# Nanobody variants against a Paenibacillus bleomycin resistance protein

Target, bleomycin resistance protein from Paenibacillus: MGFQCQVPILPVLSMDDSLAFYRDILGFDVAWVWNDNGYAAVKCGGVEFHLDVQESITTYRAHSYLFVEDVEEIHAVYKSKGVDIVQEIEQKPWGVKEFTIRELNGHRFRIAQQV

Starting binder, a nanobody (VHH): QVQLVESGGGLVQAGGSLRLSCAASGFLLDVLGLAWYRQAPGKQRELVAAIHSGGATYYADFVKGRFTISRGNAKNTVYLQMNSLSVEDTAVYYCATPALDEYDILFFYWGQGTQVTVSS

Backbone model:
């Protein structure tokens, strides 16, 4: 099997608001914007998401792990910036320390470090 | 049946201040944030500032520290304090928010807008 990478496509309600949040609050880089501001890519390290503008978001909400080198450091940064932390930092029995954030379209990310 | 109502616009001299308010009503059980946009005649609507559910704020580069977005005591009211206004700030200002409708579908709702006019 020769899969090379994965790029989740996230429905978003507003591209301007979403790019501002991902870039300036979550610390992603905007890689490109396409289709008259209807589709974009954001990247951070080895992680990439595509943002796809929709008129509405039904019941689908993404829920992903994002692994980092220092979960305590990212937690402190996100907390100081006012990121919506829906589960506070906690060590899990399966060998990670993690916290969960909710971004502006209702998608959730578990920010985790192997421990 | 979400409604957003802006207020606080008007005529002001350059260098002056205005405080815009956005009041939300309807079933706003889980508000993910609120943004202010503006649109000058003949221009595209542009994001001015946003405040998100965790308290995180965004300001466009042209704000240059002159504007402050904040929540009121009630969760359903957001303010935009606008100081050191110039004629380039003349526009219709809109508030907008993602909110769930009665069918649990998320939409981006817009207010009707409030006019801000800055005279020299």

The target site includes an acidic helix (Asp16 to Ile25), the stretch from Gly82 to Asp84, strand residue Arg102, and loops bearing Leu13, Ile57 and Leu104. The nanobody meets it with all three CDR loops and framework residues Tyr37 and Leu47. Numbering is sequential along each chain and follows no antibody scheme.

All structures and outcomes here are computed predictions, not experimental measurements. Each variant is compared with the parent sequence, the best design up to that point, and every mutation is in the binder.

Variant 1. The mutation p.Phe108Gln replaces a CDR3 ring that rests on target Leu13 and Ser14. It is predicted to impair binding severely. The complex cannot be modelled reliably, which may mean that the starting sequence depends on this nonpolar contact.

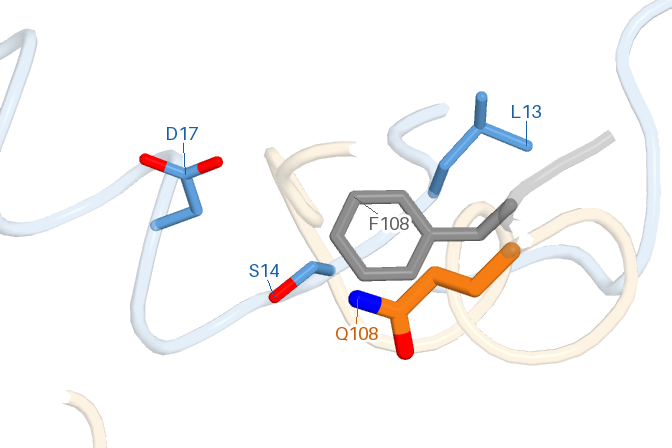
p.Phe108Gln overlaid on the parent pose, with the old side chain gray, the new one orange, and target Leu13, Ser14 and Asp17 blue. Dashes in these pictures mark polar contacts in a single prediction; the discussion ignores those that don't recur across predictions.

Variant 2. Here p.Ser53Arg is paired with p.Phe107Arg. Ser53 in CDR2 hydrogen-bonds to target Asp84, and Phe107 in CDR3 lies against target Ser56. The pair is predicted to improve binding, and both mutations enter the parent sequence. Arg53 forms a salt bridge with Asp84, despite the nearby positive charge of target Arg102, while Arg107 keeps the Ser56 contact. The charge pairing is a plausible cause, but neither mutation is tested alone.

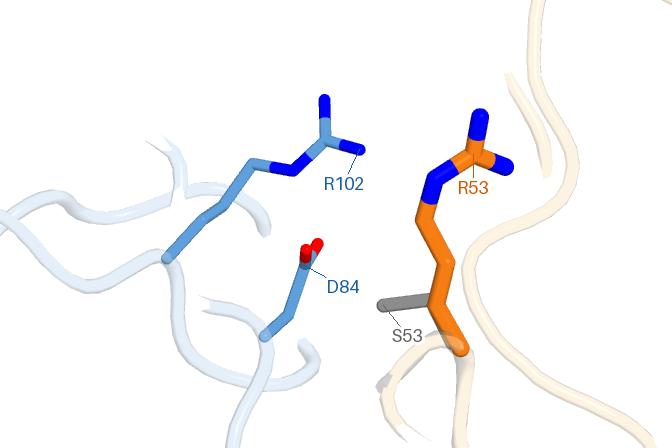
p.Ser53Arg beside target Asp84 and Arg102.

Variant 3. This variant combines p.His52Ile and p.Leu106Tyr. His52 in CDR2 contacts target Phe21 and Leu104. Leu106 in CDR3 sits among target Leu13, Ile57 and Asn105, with a backbone hydrogen bond to Ile57. The result is a large predicted loss. No dependable pose emerges; tyrosine may be too bulky for the site, although the removal of histidine could also contribute.

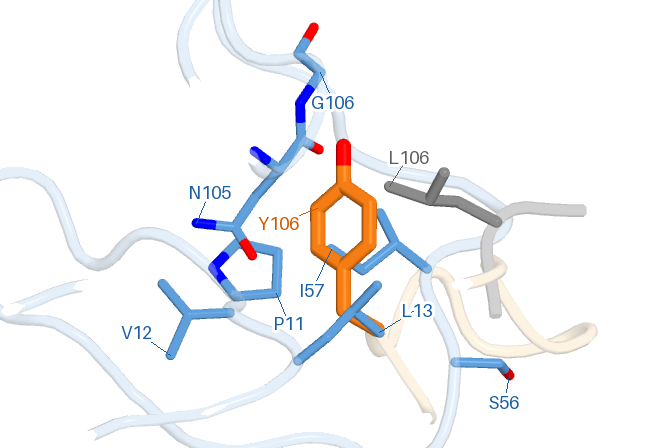
p.Leu106Tyr overlaid on the parent pose, near target Leu13, Ile57 and Asn105.

Variant 4. In CDR3, p.Pro98Ile replaces a proline that only grazes target Leu13 and Leu104. The variant ranks higher and becomes the parent sequence. Ile98 packs against both leucines, probably filling a hydrophobic gap. Elsewhere, binder His52 gains a hydrogen bond to target Asp17 and binder Tyr58 reaches target Asp24, while binder Leu47 and Leu106 give up some packing.

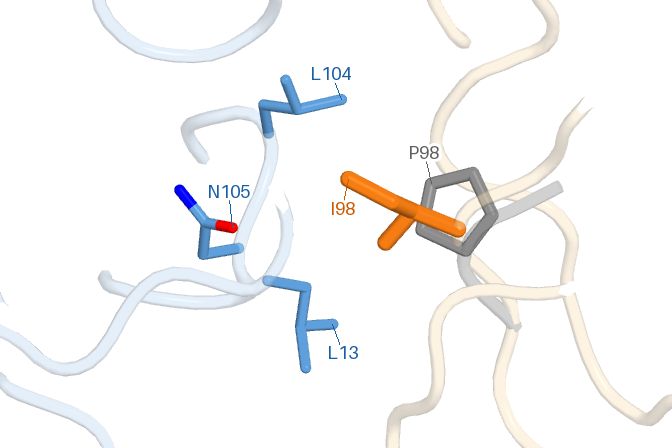
p.Pro98Ile with target Leu13, Leu104 and Asn105.

Variant 5. The mutations are p.Gly33Phe and p.Leu106Met. Gly33 in CDR1 scarcely reaches target Leu104, and binder Leu106 now contacts target Ile57 and Arg61. Together they are predicted to diminish binding. Phe33 meets target Asp17 and Leu104, and Met106 meets target Leu13 and Asn105. Asp17 switches its hydrogen bond from binder His52 to Tyr37, so the added bulk may disturb a favorable polar arrangement.

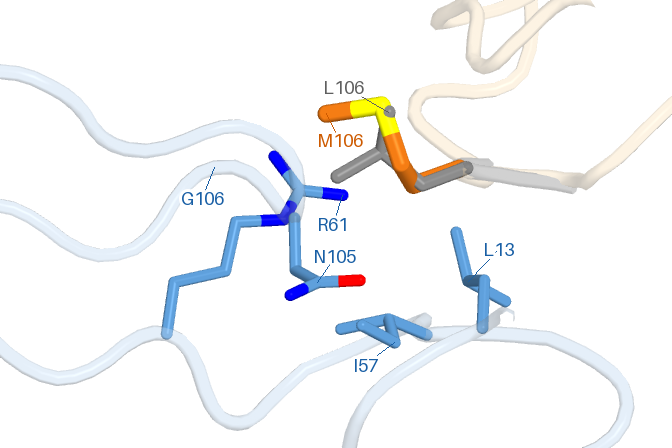
p.Leu106Met among target Leu13, Ile57, Arg61 and Asn105.

Variant 6. With p.Arg53Tyr and p.Leu100His, the binder changes an arginine lying against target Asp84 and a CDR3 leucine that brushes target Arg61. This variant ranks far lower. Tyr53 still touches Asp84, and His100 hydrogen-bonds to Arg61. Removing the positive charge beside Asp84 may be costly, but the two effects cannot be separated.

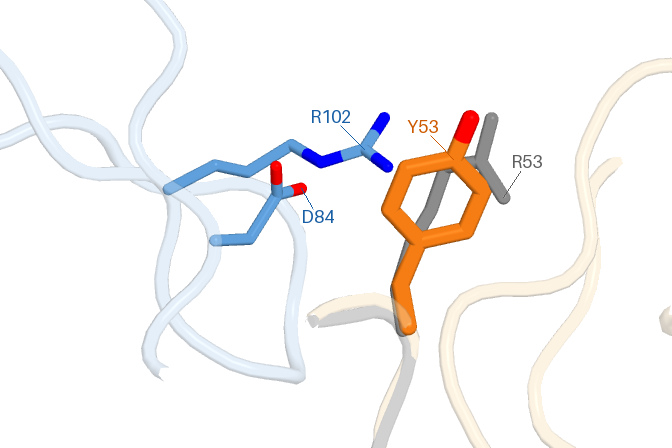
p.Arg53Tyr near target Asp84 and Arg102.

Variant 7. The single mutation p.Arg53Asp reverses the charge of the residue next to target Asp84 and Arg102. A predicted loss follows. Asp53 makes a salt bridge with Arg102 but also brings its negative charge close to Asp84. Complementing Asp84 therefore seems to matter more at this position than complementing Arg102.

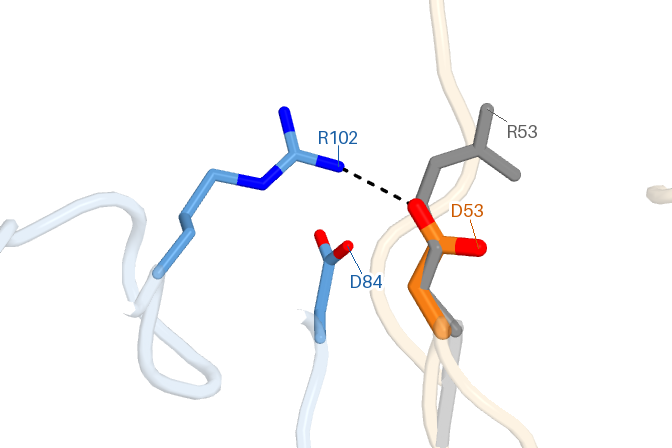
p.Arg53Asp with target Asp84 and Arg102.

Variant 8. The mutation p.Ile98Trp alters the side chain seated on target Leu13 and Leu104. It is predicted to diminish binding sharply, and no reliable complex is obtained. Taken with the proline and isoleucine results, this suggests a space that suits a medium aliphatic group but cannot hold an indole ring.

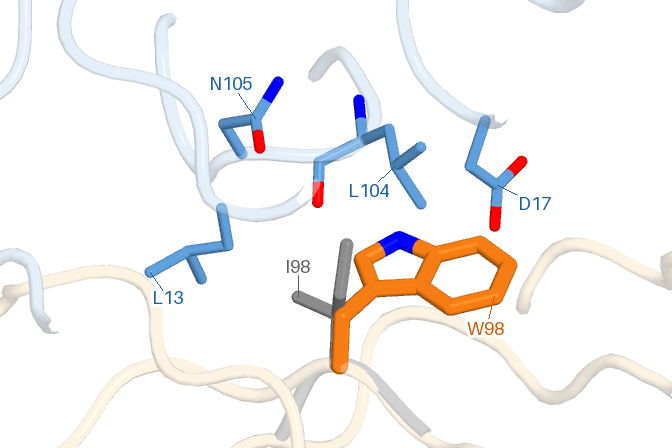
p.Ile98Trp overlaid on the parent pose, with target Leu13, Asp17, Leu104 and Asn105.

Variant 9. Two small CDR2 residues change in p.Ala50Tyr and p.Gly54Leu. Ala50 lightly touches target Asp17, and Gly54 skims target Gly82, Val83 and Asp84. The predicted loss is large, and the binder's placement is uncertain. Either larger side chain could crowd the interface, or the turn may need glycine's backbone freedom.

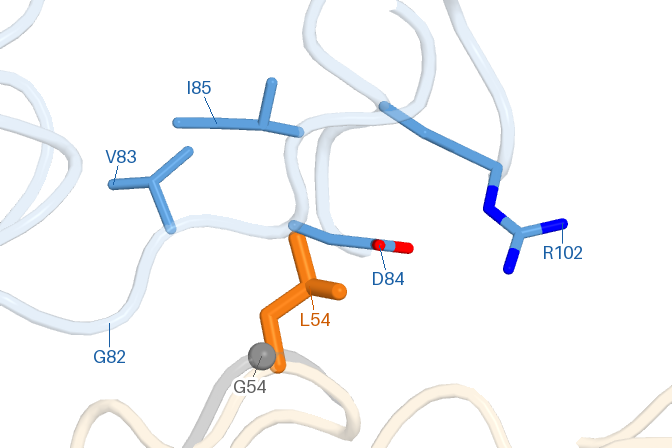
p.Gly54Leu overlaid on the parent pose, beside target Gly82, Val83 and Asp84.

Variant 10. Next, p.Gly54Arg changes the same glycine, while p.Tyr58Gln replaces a CDR2 ring lying on target Ala20 and Asp24. The combination ranks much lower and yields no trustworthy pose. Both variants that replace Gly54 fare poorly, but each carries another mutation, and here the loss of aromatic packing on the helix is an equally reasonable explanation.

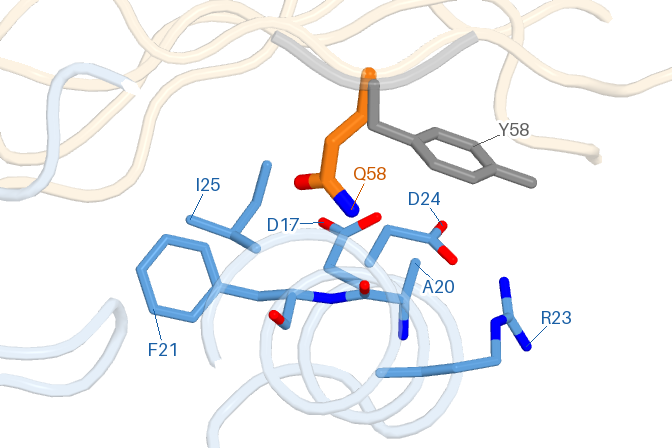
p.Tyr58Gln by the target helix, including Ala20, Phe21 and Asp24.

Variant 11. On its own, p.Leu106Asn puts a polar amide where leucine packs against target Ile57 and Arg61 and shares a backbone hydrogen bond with Ile57. It is predicted to impair binding greatly. The model is too uncertain to assign new contacts. Since asparagine is fairly close to leucine in size, the position probably needs nonpolar character.

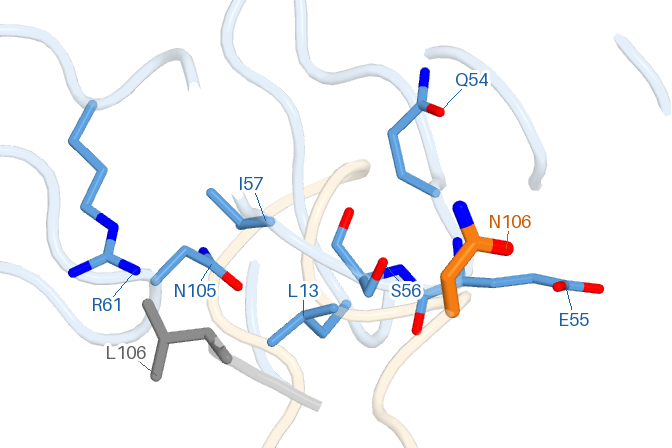
p.Leu106Asn overlaid on the parent pose, near target Leu13, Ile57 and Arg61.

Variant 12. CDR3 receives both p.Leu100Trp and p.Arg107Trp. Leu100 has marginal contact with target Arg61, and Arg107 leans on target Ser56. The outcome is a heavy predicted loss. Each tryptophan packs against its predecessor's partner, but binder Leu106 loses Arg61 and binder Phe108 loses target Leu13. The large rings may displace neighboring parts of the loop.

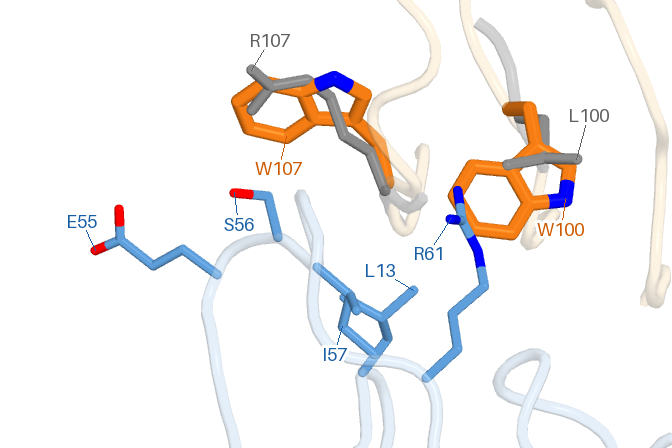
p.Leu100Trp and p.Arg107Trp with target Leu13, Ser56, Ile57 and Arg61.

Variant 13. Now p.His52Ile appears alone. In the parent sequence, His52 hydrogen-bonds to target Asp17 and touches target Phe21 and Leu104. The variant ranks lower. Ile52 retains only Phe21, binder Leu32 loses target Leu104, and the binder's framework residues Tyr37 and Leu47 take up contact with Asp17. Histidine likely suits this spot because it offers both a flat packing surface and a hydrogen-bond donor.

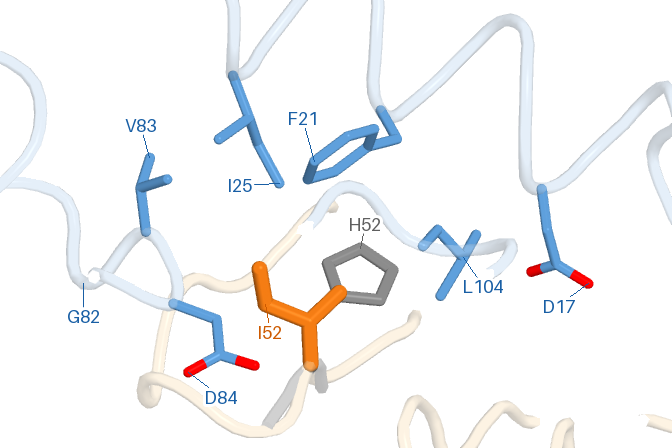
p.His52Ile among target Asp17, Phe21 and Leu104.

Variant 14. The mutations p.Asp30Arg and p.Asp104Glu affect acidic residues: CDR1 Asp30 forms a salt bridge with target Arg102, and CDR3 Asp104 holds target Arg61 through a salt bridge and a backbone hydrogen bond. The pair is predicted to impair binding strongly, with no well-defined pose. Repulsion between Arg30 and Arg102 is a likely factor, though the longer glutamate might also fit poorly.

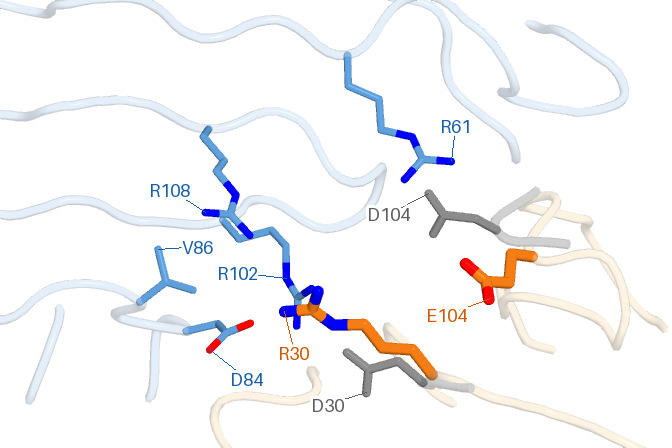
p.Asp30Arg and p.Asp104Glu overlaid on the parent pose, with target Arg61, Asp84 and Arg102.

Variant 15. Here p.Ala56Val accompanies p.Arg107Tyr. Ala56 in CDR2 nestles against target Ile25 and Gly82, bonding backbone to backbone with the latter, and binder Arg107 contacts target Ser56. This design ranks far below the parent sequence and cannot be placed with confidence. A branched valine could push the paired backbones apart, but the tyrosine's share is unknown.

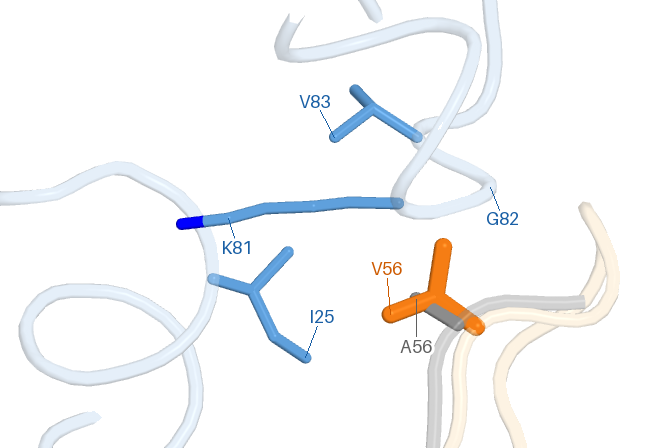
p.Ala56Val overlaid on the parent pose, beside target Ile25, Lys81 and Gly82.

Variant 16. In CDR1, p.Leu32Ile swaps the leucine touching target Leu104 for its isomer. The change brings a large predicted loss. Ile32 keeps that contact and adds target Arg102, while binder Leu106 trades target Arg61 for Leu13 and Asn105. These contacts do not explain the result.

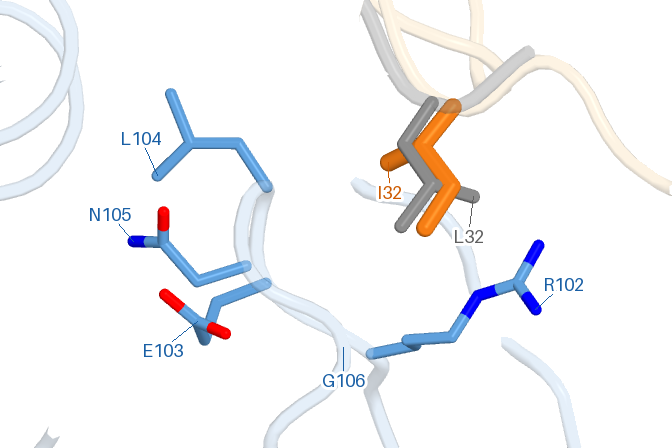
p.Leu32Ile near target Arg102, Leu104 and Asn105.

Variant 17. The mutation p.His52Arg replaces the ring that engages target Asp17, Phe21 and Leu104. It is predicted to diminish binding drastically, and no credible complex results. Although arginine could in principle pair with Asp17, it may be too long and too highly charged for this partly hydrophobic spot.

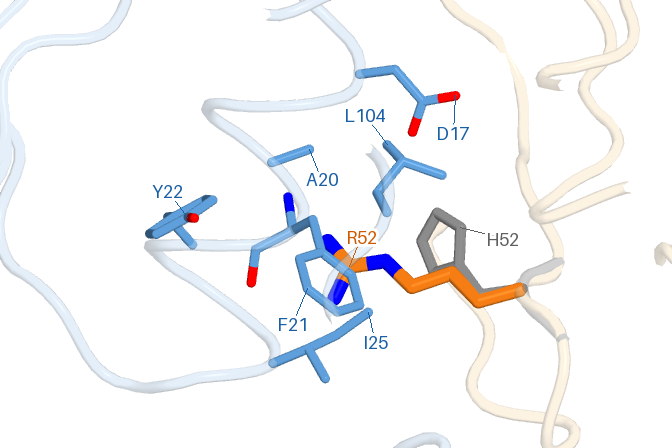
p.His52Arg overlaid on the parent pose, with target Asp17, Phe21 and Leu104.

Variant 18. The mutation p.Phe108Gln recurs, now alongside binder Arg53, Ile98 and Arg107, with Phe108 still resting on target Leu13 and Ser14. It is predicted to boost binding and is retained. Gln108 makes only faint contact with those residues, while binder Leu106 leaves target Arg61 for Leu13 and Asn105. That shift also occurs in variants 6 and 16, so it cannot explain the gain alone. One possible reason for the contrast with variant 1 is that Ile98 now covers Leu13, making the ring dispensable.

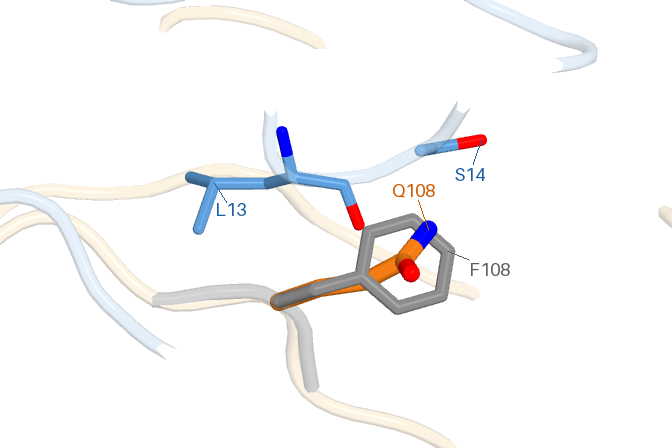
p.Phe108Gln beside target Leu13 and Ser14.

The best design overall is variant 18, which carries p.Ser53Arg, p.Pro98Ile, p.Phe107Arg and p.Phe108Gln. It ranks far higher than the start, and its interface is modelled with confidence.

Final binder sequence: QVQLVESGGGLVQAGGSLRLSCAASGFLLDVLGLAWYRQAPGKQRELVAAIHRGGATYYADFVKGRFTISRGNAKNTVYLQMNSLSVEDTAVYYCATIALDEYDILRQYWGQGTQVTVSS

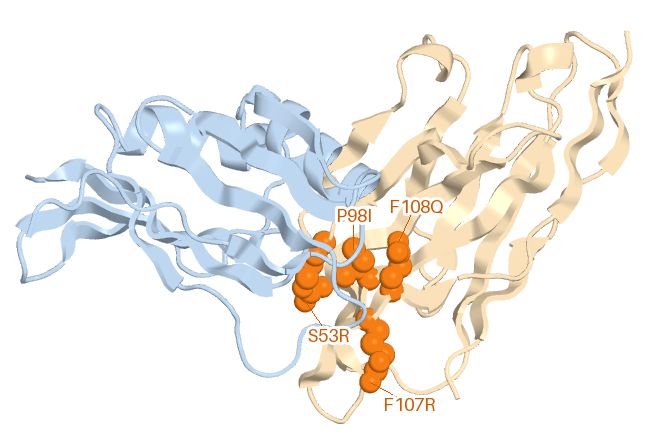
The whole final complex, with the target pale blue, the binder pale orange, and side chains that differ from the start as orange spheres.

Against this target, the predictions favor medium aliphatic side chains over the patch formed by target Leu13, Ile57 and Leu104. In the binder, that means isoleucine at 98 and leucine at 32 and 106. Shape appears to matter as well as hydrophobicity, since tryptophan at 98 and even isoleucine at 32 rank far lower. Glutamine is preferred to phenylalanine at binder position 108 in the later parent sequence, but not in the starting one.

Around that patch, the predictions favor complementary polar groups: binder His52 against target Asp17 and Phe21, and binder Arg53 beside target Asp84. The best design also keeps binder Asp30 and Asp104 opposite target Arg102 and Arg61, binder Tyr58 on the helix, and a compact CDR2 turn (Gly54 to Ala56) against target Gly82, although the evidence for these comes from paired mutations. The predictions argue against an acid at binder position 53, isoleucine or arginine at 52, asparagine at 106 and, less certainly, added bulk in the CDR2 turn or large rings at 100 and 107.